# Minibinder variants against Sulfobacillus FliS

The target was the flagellar protein FliS from Sulfobacillus.

Target sequence: MRRGNIFMDMDASLSAYQQSQVLSDNPDYLGRELYRAVYRDLLSMKSALEQQKWDQLVNQGTHAQWIISALHDVADTSTRAGQDFKTLHRGLWEYLNDIMRRHDSKTLEEVTQVVVDLIHQLDQRLSVSDNRQVAGLGWSG

Starting binder sequence: MTFDEIREELFEVLKEKLGEEYSEESLKILVFHLRLFASGPIESGKSREEVIEILAKKGKKILEEQ

Co-folded model of the target and the binder:
Amino acid sequence: MRRGNIFMDMDASLSAYQQSQVLSDNPDYLGRELYRAVYRDLLSMKSALEQQKWDQLVNQGTHAQWIISALHDVADTSTRAGQDFKTLHRGLWEYLNDIMRRHDSKTLEEVTQVVVDLIHQLDQRLSVSDNRQVAGLGWSG
Amino acid sequence: MTFDEIREELFEVLKEKLGEEYSEESLKILVFHLRLFASGPIESGKSREEVIEILAKKGKKILEEQ
Repeated sequence: MRRGNIFMDMDASLSAYQQSQVLSDNPDYLGRELYRAVYRDLLSMKSALEQQKWDQLVNQGTHAQWIISALHDVADTSTRAGQDFKTLHRGLWEYLNDIMRRHDSKTLEEVTQVVVDLIHQLDQRLSVSDNRQVAGLGWSG
Repeated sequence: MTFDEIREELFEVLKEKLGEEYSEESLKILVFHLRLFASGPIESGKSREEVIEILAKKGKKILEEQ
């Protein structure tokens, strides 16, 4: 089932992310790494679109979908934020289908920007957590 | 115009329209989602206010359907 690509390391990260959700360690760190892997898939898809390498487009797009699906499936729907992220991940998953089916570079640009925004939000959350952990300062507002 | 240029105003409109029903966190996540729908309205030559209204209506529909 696994078709090799440059993101084989992310299978282990995905498993650790799922386990981290159960243990409540630091899911923001692992989630950011998963979005970074999606981002690299999106860059490969852009190259594939530009070079009209349709098999590569699908291989990278389905790998990105697999990561997004895992994020969707582990969302904590007991919270409103978890429900909201589950909805967002479903939307990203559907747009990845559109990119692969219609070779839609405009949609690829839009999806890429959403993933960049998510990475930046997690960067900010992790930066505040690191500062609080080191300095002992509160950041509630 | 770009999505980043309207993002704060869109968020304020969403808070005005939906803030009694949905938390600010939900609306921030919704703004991330709404980027997926922004390029059409923005590139159509519609005014900033029209683009924001189109996106706010889409956002309300997204929240009501989940």

All structures and binding outcomes here were predicted by computation, and none was measured.

## Helix 2 side chains

The first mutant changed binder Ser39, which hydrogen-bonded to target Glu110 from helix 2, to Arg. This was predicted to improve binding and was carried forward. Arg39 lay against target Lys106 and Glu110, hydrogen-bonding to the former's backbone and forming a salt bridge with the latter. Its reach and positive charge probably both helped.

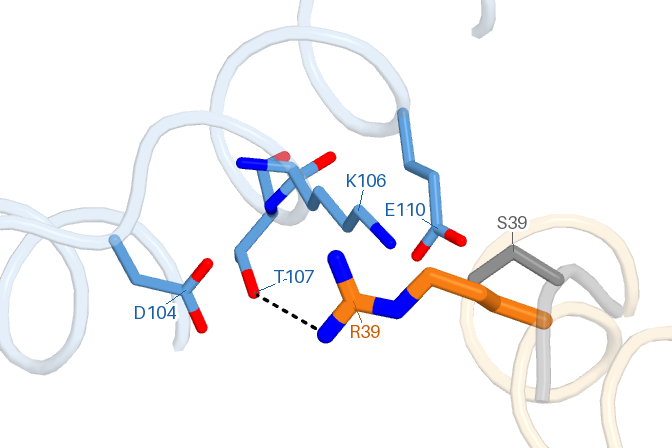
Ser39 to Arg near target Lys106 and Glu110, with the old side chain gray, the new one orange and target residues blue. Throughout, dashed lines are the polar contacts of just the one model drawn; the text counts only contacts that most of the models share.

Binder Ile29, which rested on target Ala81, Asp84 and Phe85, was changed to Pro. Computed binding fell sharply, and no reliable complex emerged. Proline probably disturbed helix 2 while also removing hydrophobic bulk.

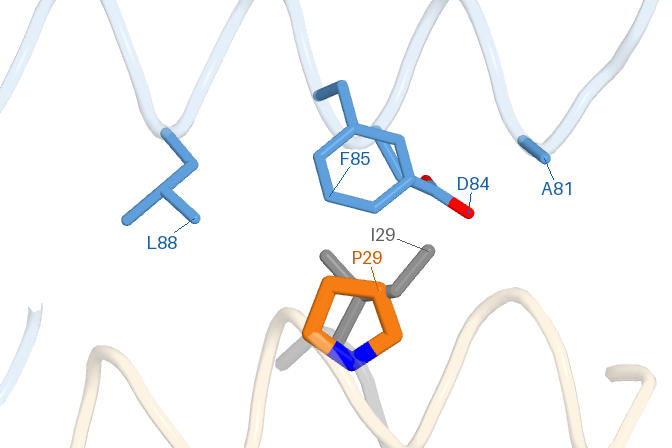
Ile29 to Pro, overlaid on the earlier pose beside target Ala81, Asp84 and Phe85.

Arg35 to Glu replaced a binder side chain that touched target Gln113 and Val114 and formed a salt bridge with Asp117. The mutant was expected to be a far weaker binder. Its placement was uncertain, but an attraction to Asp117 had likely become a repulsion.

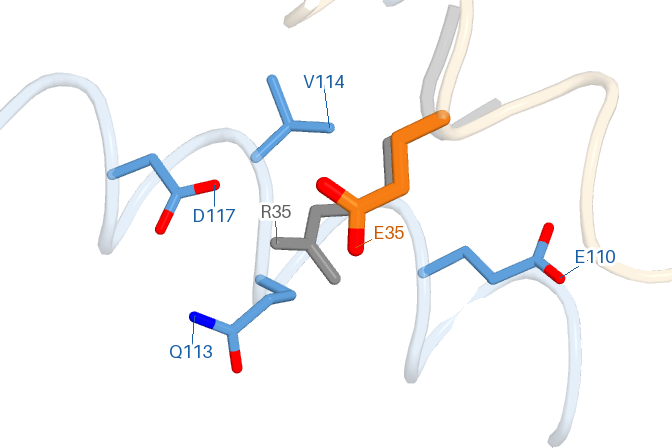
Arg35 to Glu, overlaid on the earlier pose beside target Gln113, Val114 and Asp117.

Arg39 to Ala shortened the binder residue lying against target Lys106 and Glu110. It underperformed the best design so far in silico and had no dependable pose. A methyl group cannot form a salt bridge, which may account for the loss.

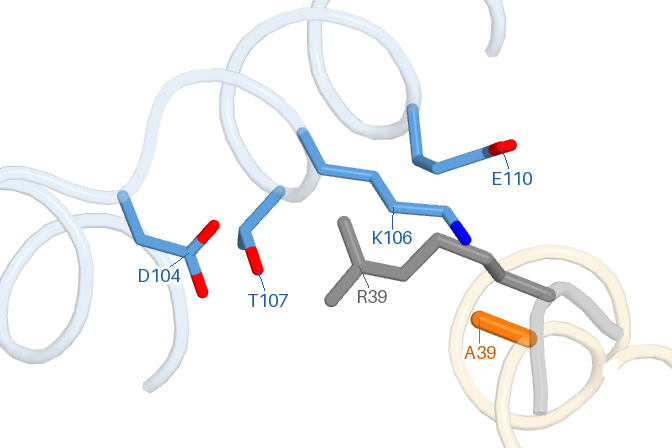
Arg39 to Ala near target Lys106 and Glu110.

Binder Arg35, the partner of target Asp117, was next changed to Thr. Computed binding went down steeply, leaving the contacts unresolved. Since threonine is neutral, losing arginine's reach and charge seemed costly even without repulsion.

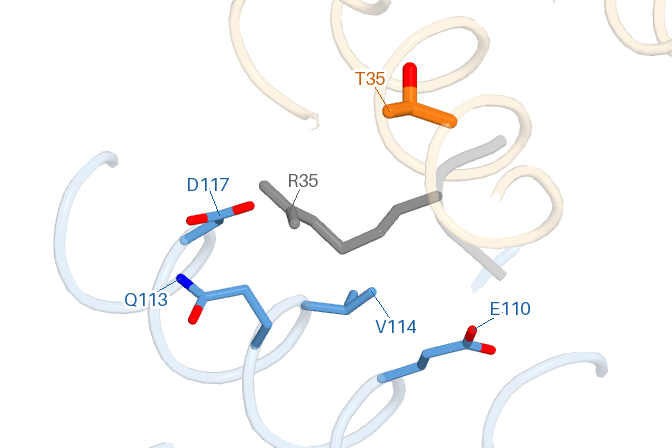
Arg35 to Thr, overlaid on the earlier pose beside target Val114 and Asp117.

## Helix 2 with the loops and helix 3

One mutant combined Glu25 to Arg, Ile29 to Gln and, in helix 3, Leu63 to Gln. Ile29 had sat against target Phe85 and its neighbours, whereas Glu25 only grazed target Ala81, and Leu63 target Arg80 and Asp84. The set was predicted to impair binding severely and gave no clear pose. A polar residue at 29 was a plausible cause, though not an isolated one.

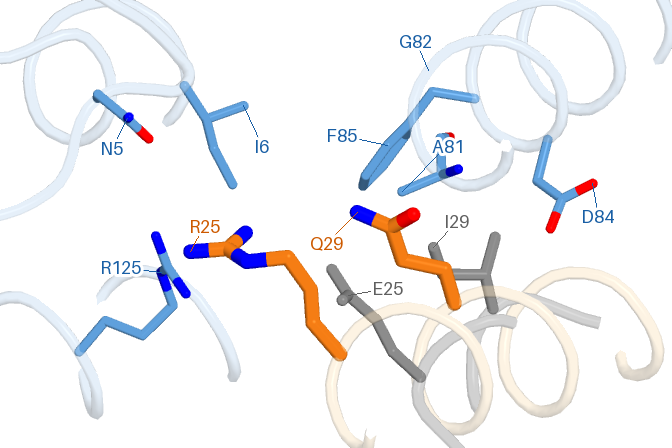
Ile29 to Gln and Glu25 to Arg near target Ala81, Asp84, Phe85 and Arg125.

Tyr22 to Trp, His33 to Phe and Arg39 to Lys came together. The original residues met target Arg80, Thr87 and Leu88, and Lys106 and Glu110, respectively. This mutant underperformed badly in silico and could not be placed reliably. Keeping a positive charge at 39 did not suffice in this combination.

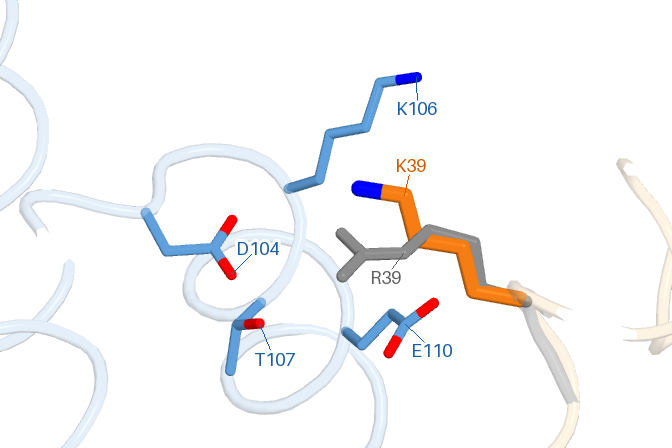
Arg39 to Lys, overlaid on the earlier pose beside target Lys106 and Glu110.

Arg35 to Asn and Arg39 to Glu altered the partners of target Asp117 and Glu110, alongside the peripheral Leu63 to Gln. Much weaker binding was predicted, with no settled arrangement. Losing both salt bridges and bringing an acid near Glu110 probably contributed.

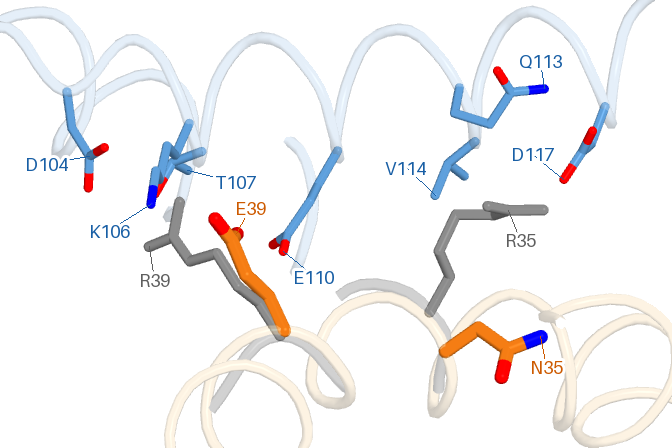
Arg39 to Glu and Arg35 to Asn, overlaid on the earlier pose beside target Glu110 and Asp117.

The next replacements were Tyr22 to Met beside target Arg80, Arg35 to Leu opposite target Asp117, and Ile62 to Ser where helix 3 brushed target Thr87. Computed binding dropped greatly, and the new contacts were uncertain. Leucine cannot pair with an acid, so the result fitted the single replacements at 35.

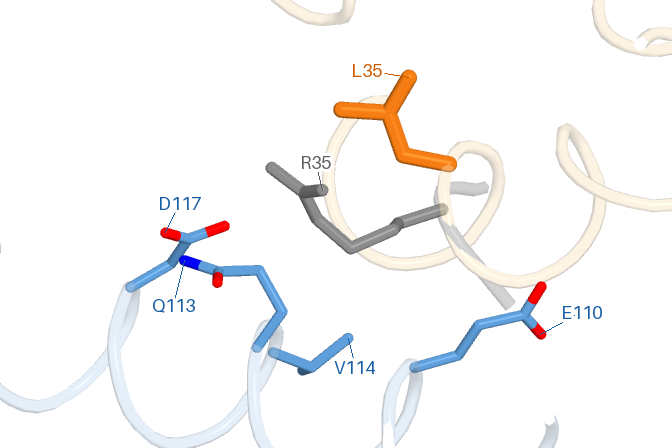
Arg35 to Leu, overlaid on the earlier pose beside target Val114 and Asp117.

Ile29 to Trp and Arg35 to Asn, facing target Phe85 and Asp117, were joined by Gln66 to Lys. The binder's terminal Gln66 had hydrogen-bonded to target Asp84 and Thr87. The result was expected to be a much weaker binder and lacked a trustworthy pose. Crowding by tryptophan or the lost polar contacts could have been responsible.

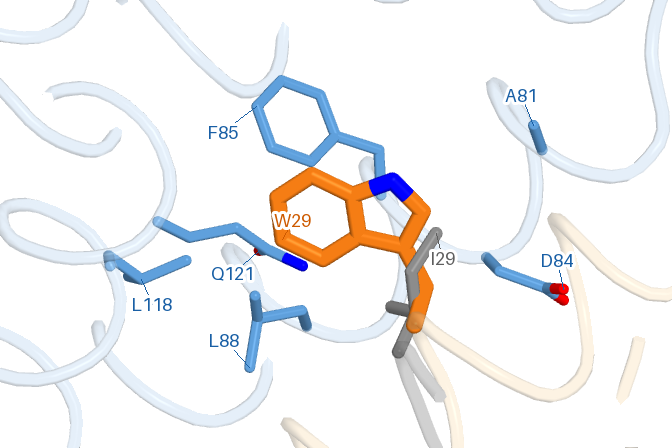
Ile29 to Trp near target Asp84, Phe85 and Leu88.

Tyr22 to Asp, Arg35 to Leu and Glu43 to Phe changed the binder's contact with target Arg80 and its salt bridges to target Asp117 and Lys106. Predicted binding was far poorer, and no pose was convincing. Two hydrophobic side chains presumably made poor partners for those charges.

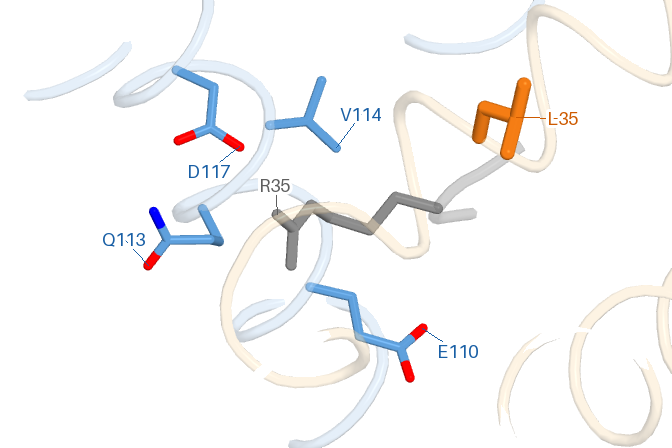
Arg35 to Leu near target Gln113, Val114 and Asp117.

Another mutant carried Ser26 to His, Leu36 to Pro and Arg39 to Ser. Ser26 had hydrogen-bonded to target Asp84, Arg39 had paired with target Glu110, and Leu36 had nestled among target Leu92, Tyr95, Glu110, Val111 and Val114. Computed binding went far down, with no reliable complex. Proline may have distorted the helix and emptied a largely hydrophobic patch, although its share was not separated.

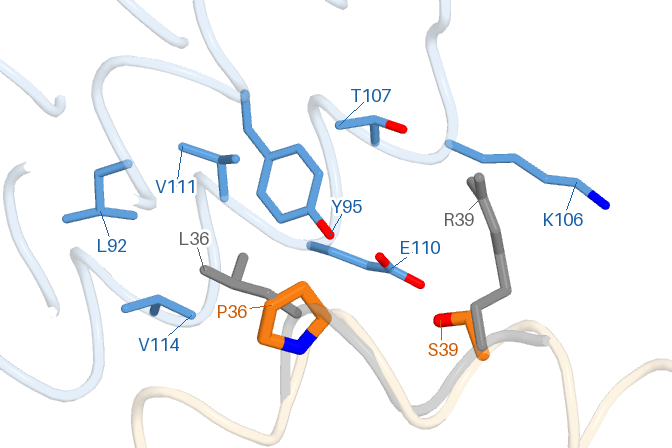
Leu36 to Pro and Arg39 to Ser, overlaid on the earlier pose beside target Tyr95, Glu110 and Val114.

## Around target Leu88 and Leu118

Ile29 to Phe, Val31 to Leu and His33 to Met changed the middle of helix 2. Ile29 had touched target Ala81, Asp84 and Phe85, His33 had touched target Thr87 and Leu88, and Val31 had no lasting partner. The mutant underperformed heavily in silico. No dependable contacts were available to explain why.

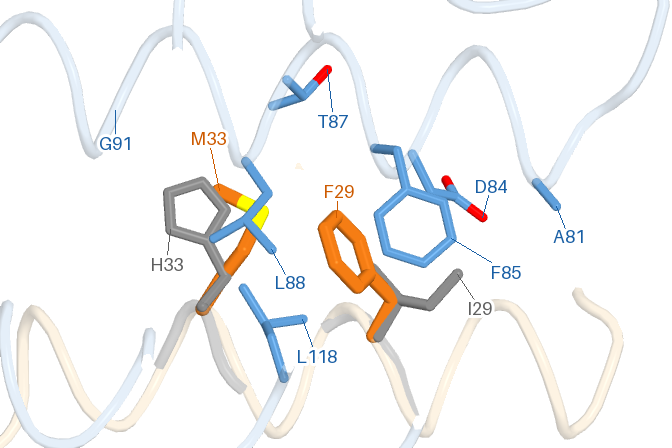
Ile29 to Phe and His33 to Met, overlaid on the earlier pose beside target Phe85, Thr87 and Leu88.

His33 to Asn alone altered the binder's contact with target Thr87 and Leu88. It was predicted to impair binding greatly and left the pose undefined. The smaller amide may have failed to cover the surface occupied by the ring.

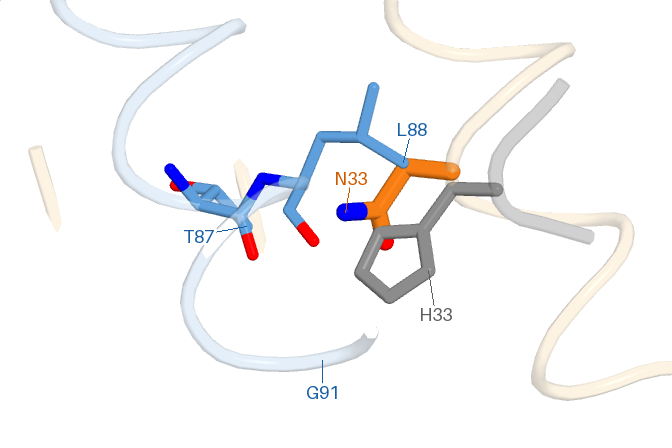
His33 to Asn near target Thr87, Leu88 and Gly91.

Tyr22 to Asn, Lys28 to Gln and Phe32 to Ile were made together. Tyr22 had leaned on target Arg80, Lys28 had no consistent contact, and Phe32 had lain across target Asp117, Leu118 and Gln121. Computed binding went up sharply, and all three were kept in the best design so far. Asn22 hydrogen-bonded to target Arg80 and Gln28 to target Gln121, while Ile32 fitted against target Val114, Asp117 and Leu118. The new hydrogen bonds and a more compact hydrophobic fit may each have helped, but none was tested alone.

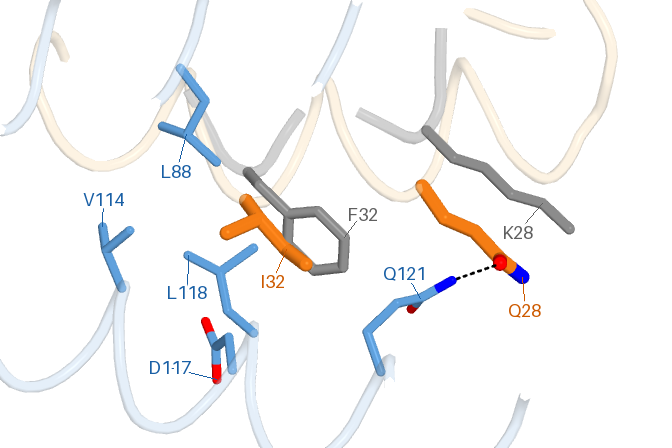
Phe32 to Ile and Lys28 to Gln near target Val114, Asp117, Leu118 and Gln121.

On that background, binder His33, still against target Thr87 and Leu88, was changed to Phe. The mutant was expected to be a far weaker binder. Phe33 touched target Leu88, Leu92, Val114 and Leu118, and binder Leu63 gained contact with target Asp84. However, binder Asn22 lost its hydrogen bond to target Arg80, and binder Ser26 and Ile29 lost their contacts with Asp84. The ring probably gained its packing by shifting the binder away from other partners.

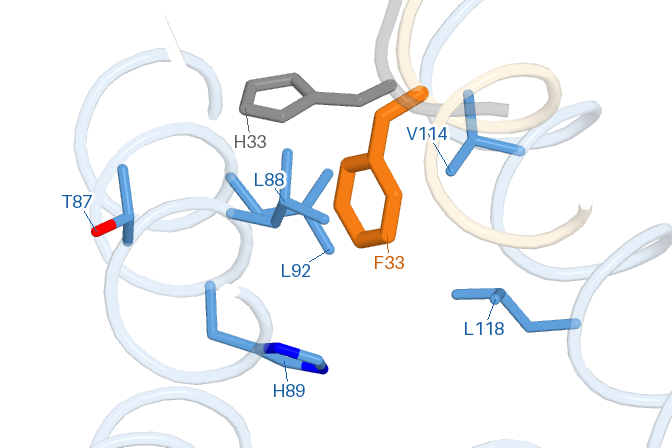
His33 to Phe near target Leu88, Leu92, Val114 and Leu118.

## Opposite target Asp84, Asp117 and Glu110

Ser26 to Arg, Ile32 to Tyr and Arg35 to Leu replaced the binder residues that hydrogen-bonded to target Asp84, covered target Val114 and Leu118, and paired with target Asp117. Computed binding declined steeply, and no firm pose resulted. The lost salt bridge was a likely factor, perhaps compounded by tyrosine's bulk.

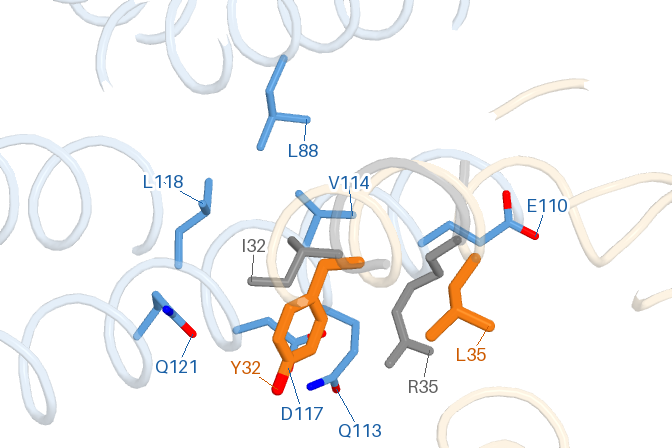
Ile32 to Tyr and Arg35 to Leu, overlaid on the earlier pose beside target Val114, Asp117 and Leu118.

Ser26 to Arg, opposite target Asp84, was then combined with Ile32 to Lys over target Val114 and Leu118, and Glu43 to Asp at the salt bridge to target Lys106. This mutant greatly underperformed in silico, with its placement unresolved. Burying a charge at 32 could have been costly, though the other replacements might also have mattered.

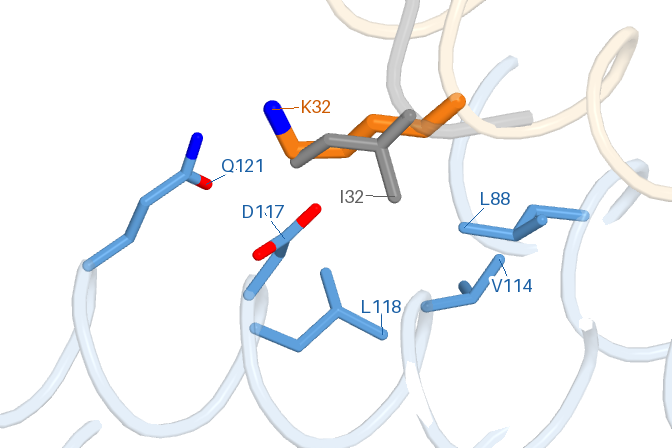
Ile32 to Lys near target Val114, Asp117 and Leu118.

Arg39 to Asn changed the binder's salt-bridge partner for target Glu110. It was predicted to impair binding. Asn39 still touched target Lys106 and Glu110 and hydrogen-bonded to the latter, suggesting, as with serine, that a neutral hydrogen bond was worth less here than arginine's charge pair.

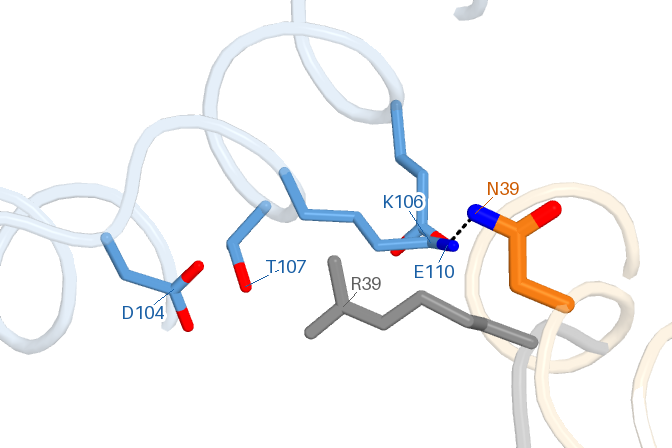
Arg39 to Asn near target Lys106 and Glu110.

## The whole interface

The best design overall carried Tyr22 to Asn, Lys28 to Gln, Phe32 to Ile and Ser39 to Arg. It was expected to be a far stronger binder than the start, and its interface was modelled with confidence.

Final binder sequence: MTFDEIREELFEVLKEKLGEENSEESLQILVIHLRLFARGPIESGKSREEVIEILAKKGKKILEEQ

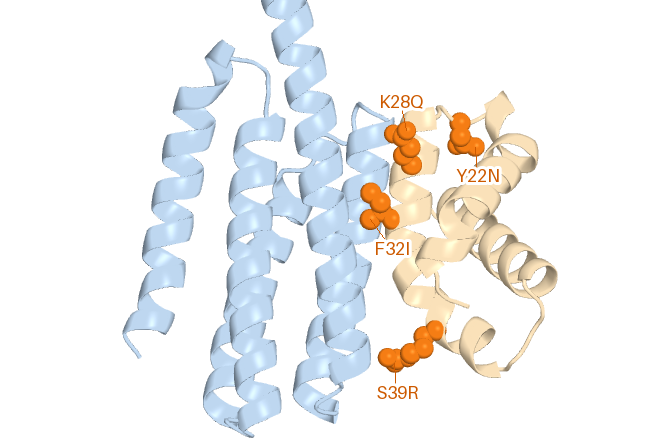
The final complex, with the target pale blue, the binder pale orange and side chains that differ from the start as orange spheres.

The predictions favored an intact helix 2 with aliphatic side chains at its centre: Ile29 on target Phe85, Ile32 on target Val114 and Leu118, and Leu36 on target Tyr95, Val111 and Val114. Beside target Thr87 and Leu88, binder His33 was preferred to both Asn and Phe. Arginines at 35 and 39, paired with target Asp117 and Glu110, were also supported by single replacements.

Around this centre, the favored model had hydrogen bonds from binder Asn22 to target Arg80, Gln28 to target Gln121, and Ser26 and Gln66 to target Asp84. Binder Arg7, Glu25 and Glu43 formed salt bridges with target Asp117, Arg125 and Lys106, respectively, although none of these outer contacts was tested alone. The predictions argued against proline in helix 2, against neutralizing or reversing the charge at 35 or 39, and against extra hydrophobic packing gained at the expense of the surrounding hydrogen bonds.